Designing a minibinder for a DUF6455 domain-containing protein

The target is a DUF6455 domain-containing protein from Roseobacteraceae.

Target sequence: MGETRTVPDRRPKQTPRRPRPLGDRTDHYWRVLRMARANGTDLVAALDQGHLTSDDWAGMVQRCRGCAWADGCRRWLDDPEQALRDTPHDCVNRAHFASLRNRLQE

Starting binder sequence: SPKIERAIKKLVKEVEKDVKEAKKQLRAAGASPKTVRKVAKLLRLIGLMMIAALRADGNPDGDDEAIRTFLRGLRREFQEILEKVRNQ

Folding the sequences together gives this model.
Amino acid sequence: MGETRTVPDRRPKQTPRRPRPLGDRTDHYWRVLRMARANGTDLVAALDQGHLTSDDWAGMVQRCRGCAWADGCRRWLDDPEQALRDTPHDCVNRAHFASLRNRLQE
Amino acid sequence: SPKIERAIKKLVKEVEKDVKEAKKQLRAAGASPKTVRKVAKLLRLIGLMMIAALRADGNPDGDDEAIRTFLRGLRREFQEILEKVRNQ
């Protein structure tokens, strides 16, 4: 006599809300850099022209470490067909990248 | 912290080694001297940004792995640049 198991519950699991640990520092450092490259933000020029300070950089990395869209971001960055100039709407740094690109065109 | 500063010295040495190699590969690919200088500056500035992140939020116990992971990423970013140079 075999045991029959019911089909697993397909609803998303509801977990208790807990403070999430920040994402890995080095991983998110590279995510910010890869995102800048993908969306055409020239971070070297921004640093050279004073549009991006060390504090701005640290803030961008820290925001990225707290991002709730980290799995989607990883998939987006790993997709070779991404449009060069479109920052995903879910990127927590989207507005900052747009501001840097805008300032560099002035 | 003395541990973070030792890690930064190691990182600087590895970045400069990678810059020297990148220049050789760019020249072999036919890049102009201006392109070689711009890419070398980019790689160095990426290194400086990592240094700033280490100083702001460094964890001495994990810094060696963080540096190795960073260097892999730096080399990956350079290879993408080199591919574009070769295809122009």

Every structure and binding outcome here is a computed prediction, and nothing has been measured.

Q: The starting binder has no reliable placement on the target, so Met50, in its second helix, has no contacts to describe. With phenylalanine in place of Met50, does it bind more or less avidly?

A: More avidly, the prediction suggests, and this becomes the best design so far. Phe50 rests against the target's Thr26 and Tyr29, where a rigid aromatic ring probably seats better than flexible methionine.

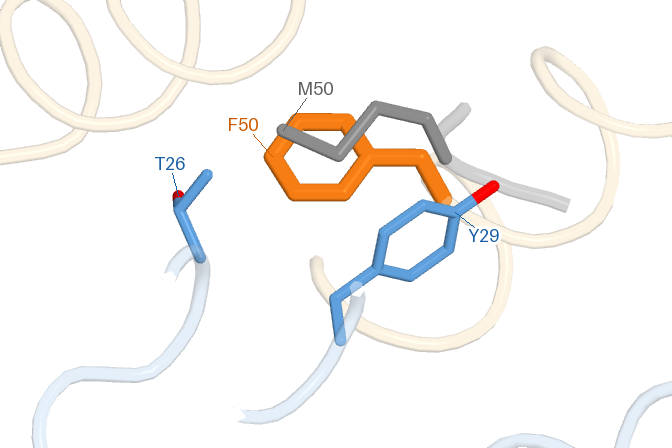
Phenylalanine (orange) in place of binder Met50 (gray), with target Thr26 and Tyr29 (blue). Dashes in these pictures mark polar contacts in a single prediction; the discussion ignores those that don't recur across predictions.

Q: Ala53, also in the binder's second helix, only grazes target Trp57 and Ala58. What is the expected affinity change with methionine in its place?

A: None to speak of, so alanine stays. Met53 reaches target Arg25, Tyr29 and Val61, and binder Ile46 and Leu74 meet target Trp30, while binder Ala52 leaves target Ser54. Added contact does not by itself improve predicted binding.

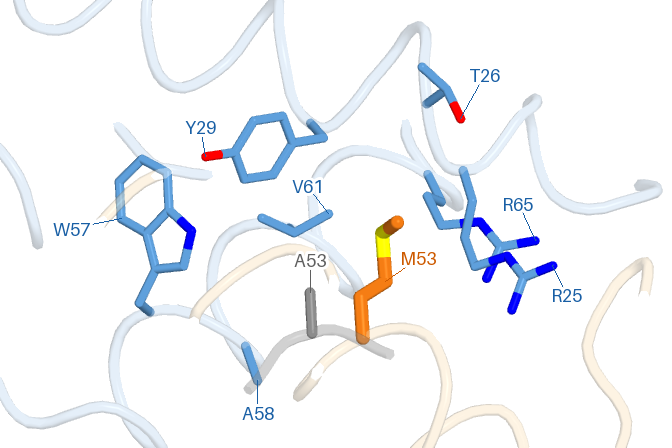
Methionine in place of binder Ala53, with target Arg25, Tyr29, Trp57, Ala58 and Val61.

Q: Binder Met49 lies against target Leu47 and Trp57, with a backbone hydrogen bond to the latter, and binder Phe50 touches target Thr26 and Tyr29. If we introduce alanine in place of Met49 and methionine in place of Phe50, should we expect improvement?

A: No, expect a decline; neither mutation is kept. The binder shifts, rearranging contacts along its second helix. Ala49 still touches target Trp57 but loses Leu47, and its backbone bond moves to Tyr29. Binder Met50 holds only target Tyr29. The pair probably fills this hydrophobic surface less well.

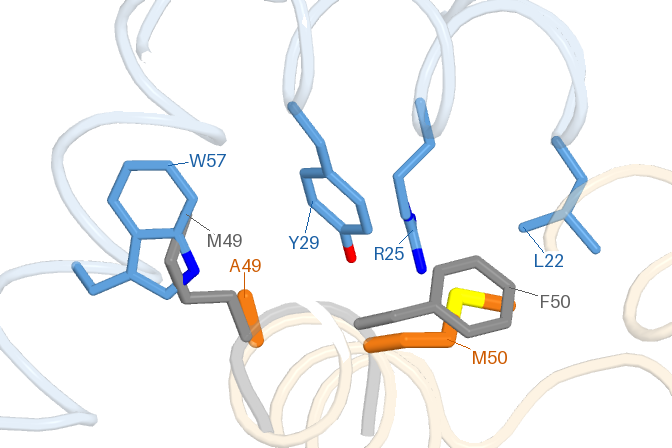
Alanine and methionine in place of binder Met49 and Phe50, with the old binder overlaid on the new pose beside target Tyr29 and Trp57.

Q: In the binder's second helix, Lys41 forms a salt bridge with target Asp48, and Leu54 leans on target Arg25. Is a variant with isoleucine in place of Lys41 and methionine in place of Leu54 a weaker or stronger partner?

A: Weaker, by prediction, and it is set aside. Ile41 finds no lasting contact, Met54 only brushes target Arg25, and binder Ile46 stops packing against target Tyr29. The lost charge pair, the looser packing or both could be responsible.

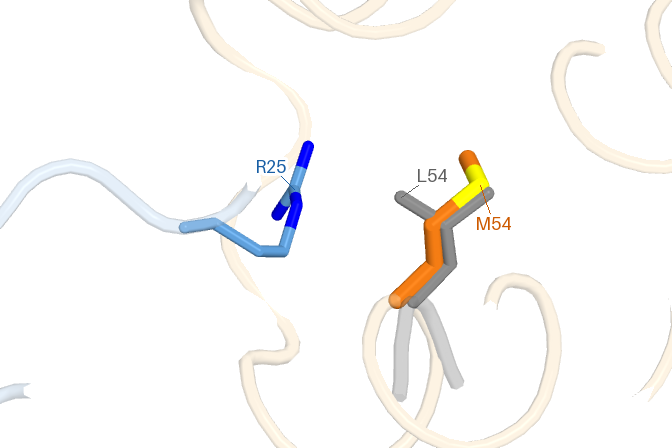
Methionine in place of binder Leu54, with target Arg25.

Q: Asp57, late in the binder's second helix, lies against target Arg25 and forms salt bridges with it and Arg65. With glutamine in place of Asp57, is binding more or less avid?

A: Less avid, as modelled, so aspartate stays. The binder can no longer be placed with confidence. Glutamine can form hydrogen bonds but is neutral, which suggests that these arginines need a negative partner.

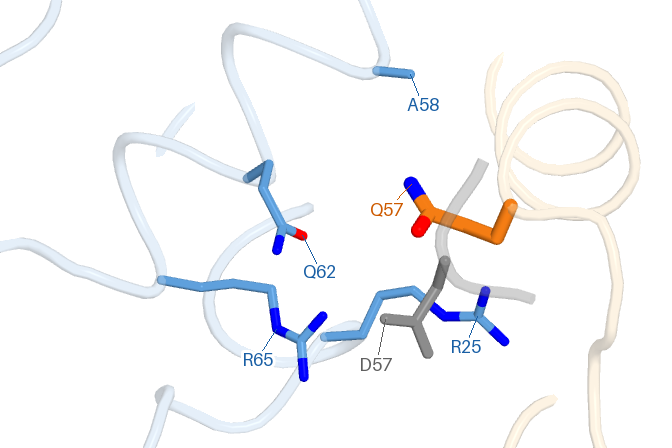
Glutamine in place of binder Asp57, with target Arg25, Gln62 and Arg65.

Q: Binder Ala53 skims target Trp57 and Ala58, while Thr69, in the binder's third helix, touches target Thr26. What affinity change is expected with leucine in place of Ala53 and lysine in place of Thr69?

A: An increase, and both are carried forward. Leu53 nestles among target Arg25, Tyr29, Ala58 and Val61, and Lys69 adds salt bridges to target Asp24 and Asp27. Binder Ile46 and Leu74 gain target Trp30, though binder Leu54 eases off target Arg25. Fuller packing and complementary charge may both help, but this step cannot separate them.

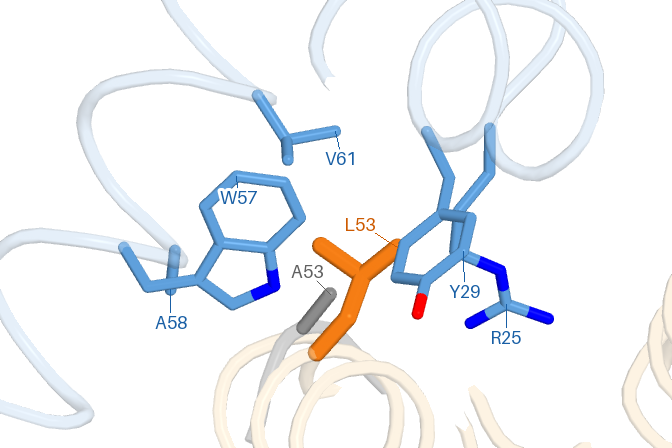
Leucine in place of binder Ala53, with target Arg25, Tyr29, Ala58 and Val61.

Q: Gly73, in the binder's third helix, makes only faint contact with target Trp30. Should we expect improvement with leucine in place of Gly73?

A: No, expect a large decline; glycine stays. Leu73 does press against target Trp30, so the contacts alone do not explain the result. Perhaps the helix needs the room that glycine leaves to lie close to the ring.

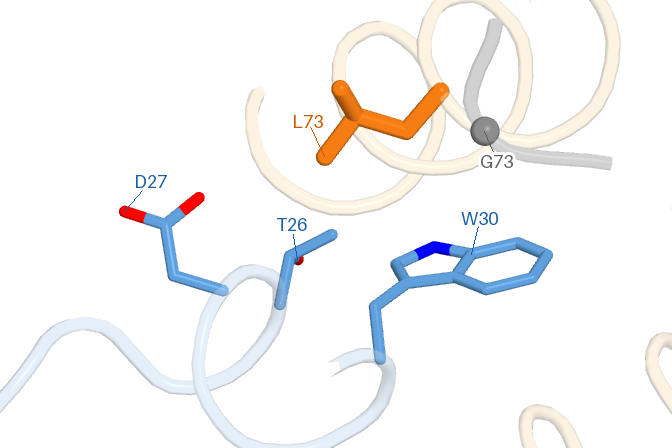
Leucine in place of binder Gly73, with target Thr26, Asp27 and Trp30.

Q: In the binder's second helix, Leu45 touches target Val44, and Leu53 sits among target Arg25, Tyr29, Ala58 and Val61. Do histidine in place of Leu45 and arginine in place of Leu53 make a weaker or stronger partner?

A: Far weaker, the prediction indicates, and both are dropped. No dependable binding arrangement emerges. Both mutations put polar groups where leucines pack, and arginine may also be repelled by the target's nearby arginines.

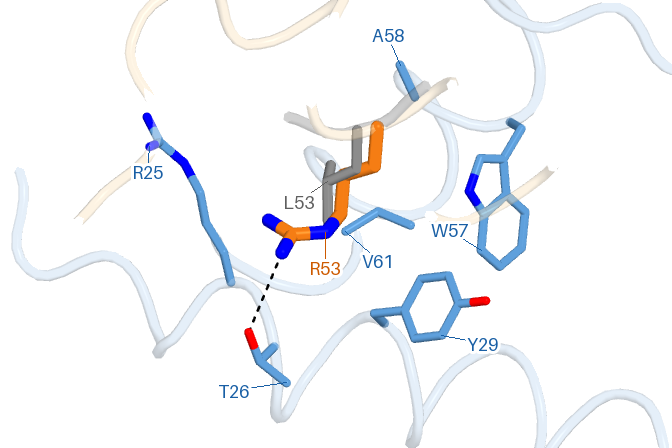
Arginine in place of binder Leu53, with target Arg25, Tyr29, Ala58 and Val61.

Q: Binder Leu53 fills that same patch, while Glu77, in the third helix, touches target Trp30 and pairs with target Arg37. With alanine in place of Leu53 and serine in place of Glu77, is binding more or less avid?

A: Less avid, by prediction, so neither is kept. Ala53 hardly reaches target Tyr29 and Ala58. Ser77 retains target Trp30 but loses the salt bridge, and binder Lys84 now lies near the like charge of target Arg37. These changes presumably outweigh binder Leu54 regaining target Arg25.

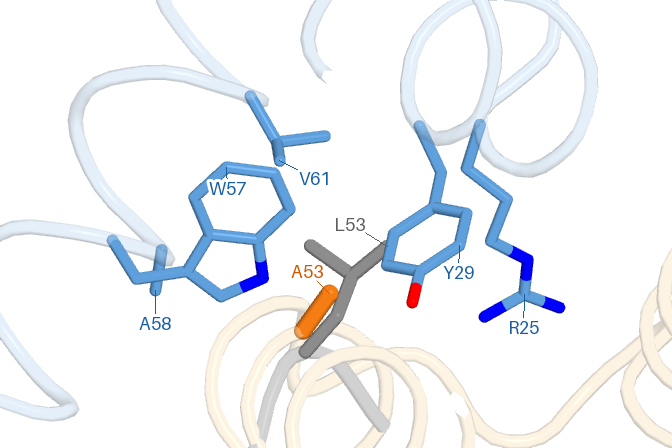
Alanine in place of binder Leu53, with target Arg25, Tyr29, Ala58 and Val61.

Q: What affinity change is expected from lysine alone in place of binder Leu53, which contacts target Arg25, Tyr29, Ala58 and Val61?

A: A decrease, so leucine remains. Lys53 keeps target Ala58 and Val61, loses Arg25 and Tyr29, and brings its positive charge close to Arg65. A new backbone hydrogen bond between binder Phe50 and target Tyr29 does not compensate. The site appears to prefer an uncharged, hydrophobic occupant.

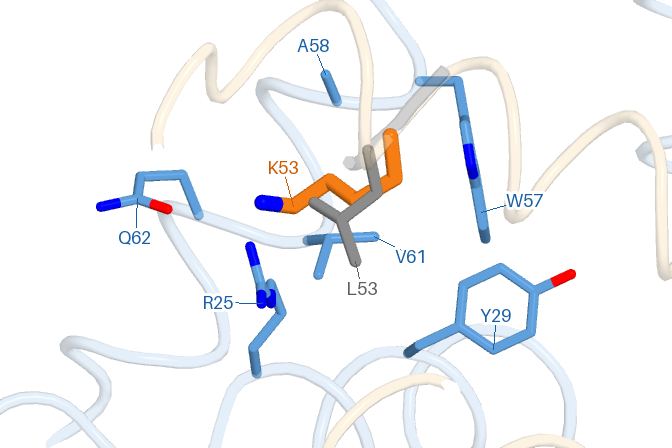
Lysine in place of binder Leu53, with target Arg25, Tyr29, Ala58 and Val61.

Q: Beside the well-packed Leu53, binder Leu54 only brushes target Arg25. If we introduce arginine in place of Leu53 and proline in place of Leu54, should the binder improve?

A: No, expect a steep decline; both are discarded. The binder's position becomes uncertain. Arginine again brings positive charge to a positive neighborhood, and proline, lacking a backbone amide hydrogen, may distort the helix. Either could account for the loss.

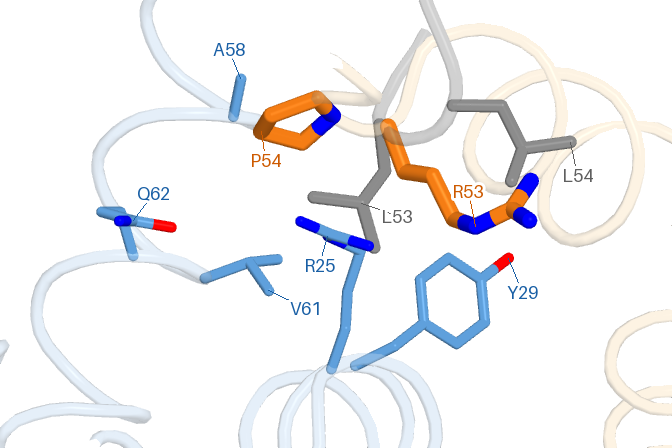
Arginine and proline in place of binder Leu53 and Leu54, with target Arg25, Tyr29 and Val61.

Q: Ile46, in the binder's second helix, lies against target Tyr29 and Trp30, with a backbone hydrogen bond to Tyr29. Does leucine in place of Ile46 make a weaker or stronger partner?

A: Much stronger, as computed, giving a new best design so far. Leu46 keeps the hydrogen bond and packs against target Trp30 and Leu33, while binder Met49 loses target Leu43. Leucine branches farther from the backbone, which probably suits both this surface and the helix.

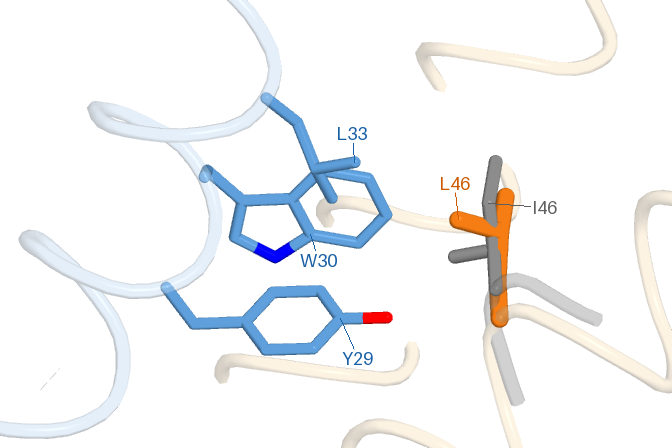
Leucine in place of binder Ile46, with target Tyr29, Trp30 and Leu33.

Q: Binder Lys69 forms salt bridges with target Asp24 and Asp27 and touches Thr26. With arginine in place of Lys69, is binding more or less avid?

A: Less avid, the prediction suggests, so lysine stays. Arg69 retains target Asp24 and Thr26 but loses Asp27. That lost bridge need not be the cause, since arginine's broader tip may simply fit less comfortably in this design.

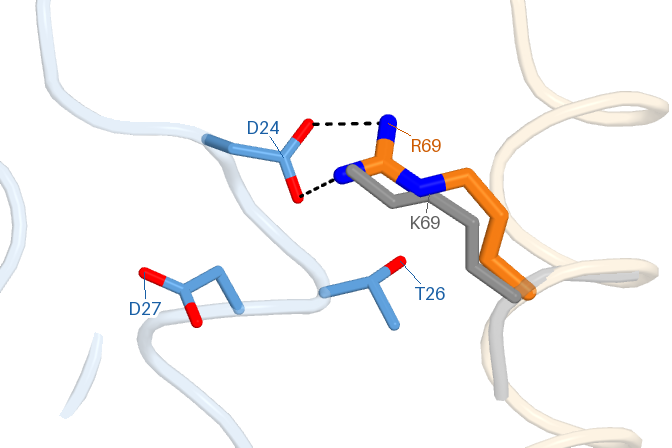
Arginine in place of binder Lys69, with target Asp24, Thr26 and Asp27.

Q: Binder Lys41 pairs with target Asp48, and binder Lys69 with target Asp24 and Asp27. What is the expected affinity change with histidine in place of Lys41 and threonine in place of Lys69?

A: Essentially none, and both lysines stay. His41 rests on target Asp48 and hydrogen-bonds to it, while Thr69 touches only target Thr26. Either these salt bridges contribute little, or one mutation offsets the other.

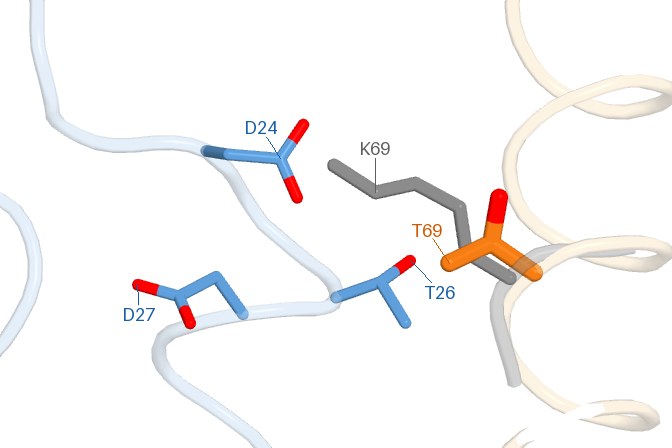
Threonine in place of binder Lys69, with target Asp24, Thr26 and Asp27.

Q: Leu42, in the binder's second helix, grazes target Val44, and Asp63, in its third, forms a salt bridge with target Arg25. Should we expect improvement with lysine in place of Leu42 and valine in place of Asp63?

A: Yes, improvement is expected, and both are kept. Lys42 and Val63 only skim those same target residues, so their own contacts do not explain the gain. The interface may settle differently: binder Leu45, Leu53 and Leu54 gain target Asp48, Gln62 and Arg25, respectively, while binder Leu46 and Leu53 lose target Trp30 and Ala58.

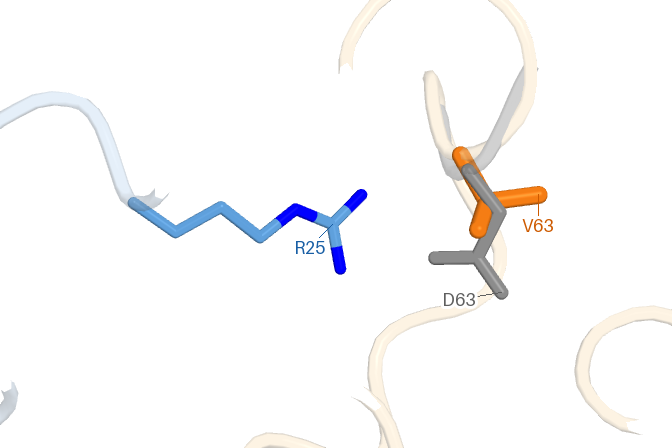
Valine in place of binder Asp63, with target Arg25.

Q: Binder Glu77 lies against target Trp30 and pairs with target Arg37. Does isoleucine in place of Glu77 make a weaker or stronger partner?

A: Neither, as modelled, so glutamate remains. Ile77 keeps the tryptophan contact without the salt bridge, suggesting that the bridge is dispensable or that hydrophobic packing makes up for it.

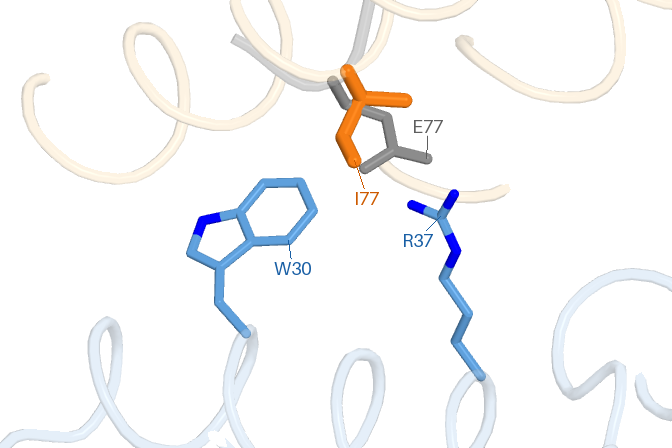
Isoleucine in place of binder Glu77, with target Trp30 and Arg37.

Q: Ala56, in the binder's second helix, lightly touches target Ala58, and binder Lys69 contacts target Asp24, Thr26 and Asp27. With glutamate in place of Ala56 and arginine in place of Lys69, is binding more or less avid?

A: Apparently neither; predicted binding looks unchanged, and the pair is not adopted. Glu56 packs against target Ala58 but approaches the negative Asp55, effects that may cancel. Binder Arg69 reaches both of lysine's aspartate partners this time, so its fit seems to depend on its surroundings.

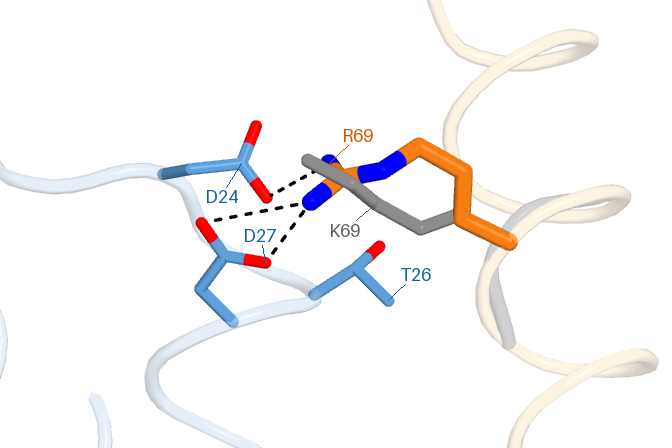
Arginine in place of binder Lys69, with target Asp24, Thr26 and Asp27.

Q: Binder Leu46 now touches target Leu33 and Val44, with its backbone bond to Tyr29. Phe70, in the binder's third helix, lies against target Tyr29 and Trp30. What affinity change is expected with lysine in place of Leu46 and arginine in place of Phe70?

A: A large decrease, and neither is kept. The binder has no convincing placement. Burying charges against this hydrophobic surface is probably costly, though each mutation's share is unknown.

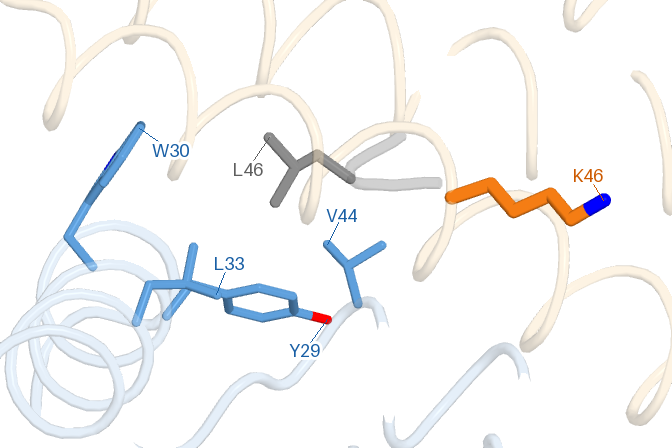
Lysine in place of binder Leu46, with target Tyr29, Trp30, Leu33 and Val44.

Q: Glu80, in the binder's third helix, forms a salt bridge with target Arg37. If we introduce tyrosine in place of Glu80, should the binder improve?

A: No, expect no meaningful change; glutamate stays. Tyr80 lies against the same arginine, plausibly trading a charge pair for ring packing of similar worth.

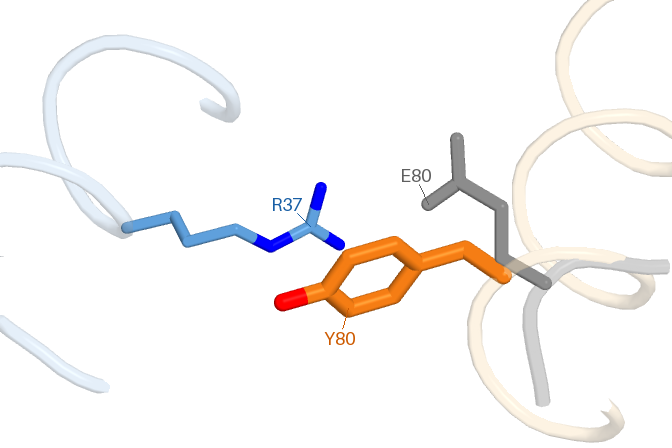
Tyrosine in place of binder Glu80, with target Arg37.

The best design overall differs from the start by carrying Lys42, Leu46, Phe50, Leu53, Val63 and Lys69. It is predicted to bind far better, with a confidently modelled interface.

Final binder sequence: SPKIERAIKKLVKEVEKDVKEAKKQLRAAGASPKTVRKVAKKLRLLGLMFIALLRADGNPDGVDEAIRKFLRGLRREFQEILEKVRNQ

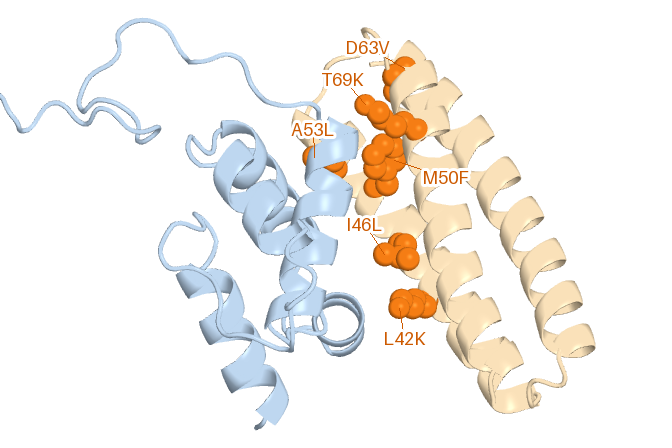
The final complex, with the target pale blue, the binder pale orange and side chains that differ from the start as orange spheres.

The predictions favor a binder whose second and third helices present a hydrophobic face to target Tyr29, Trp30 and their neighbors. The clearest single gains come from leucine at binder position 46 and phenylalanine at 50. Leucine also suits position 53, and binder Leu45, Met49, Leu54, Phe70 and Leu74 complete the modelled packing.

Around that face, the predictions favor a negative side chain at binder position 57, opposite target Arg25 and Arg65. Lysines at binder positions 41 and 69 complement target aspartates, although histidine and threonine together do about as well. Binder positions 77 and 80 can each trade a salt bridge for packing. The changes to avoid are bulk at binder Gly73, positive charge at 53 and loss of charge at 57. On the less certain evidence of paired mutations, the predictions also disfavor charged, polar or undersized residues in the hydrophobic face, and proline within the second helix.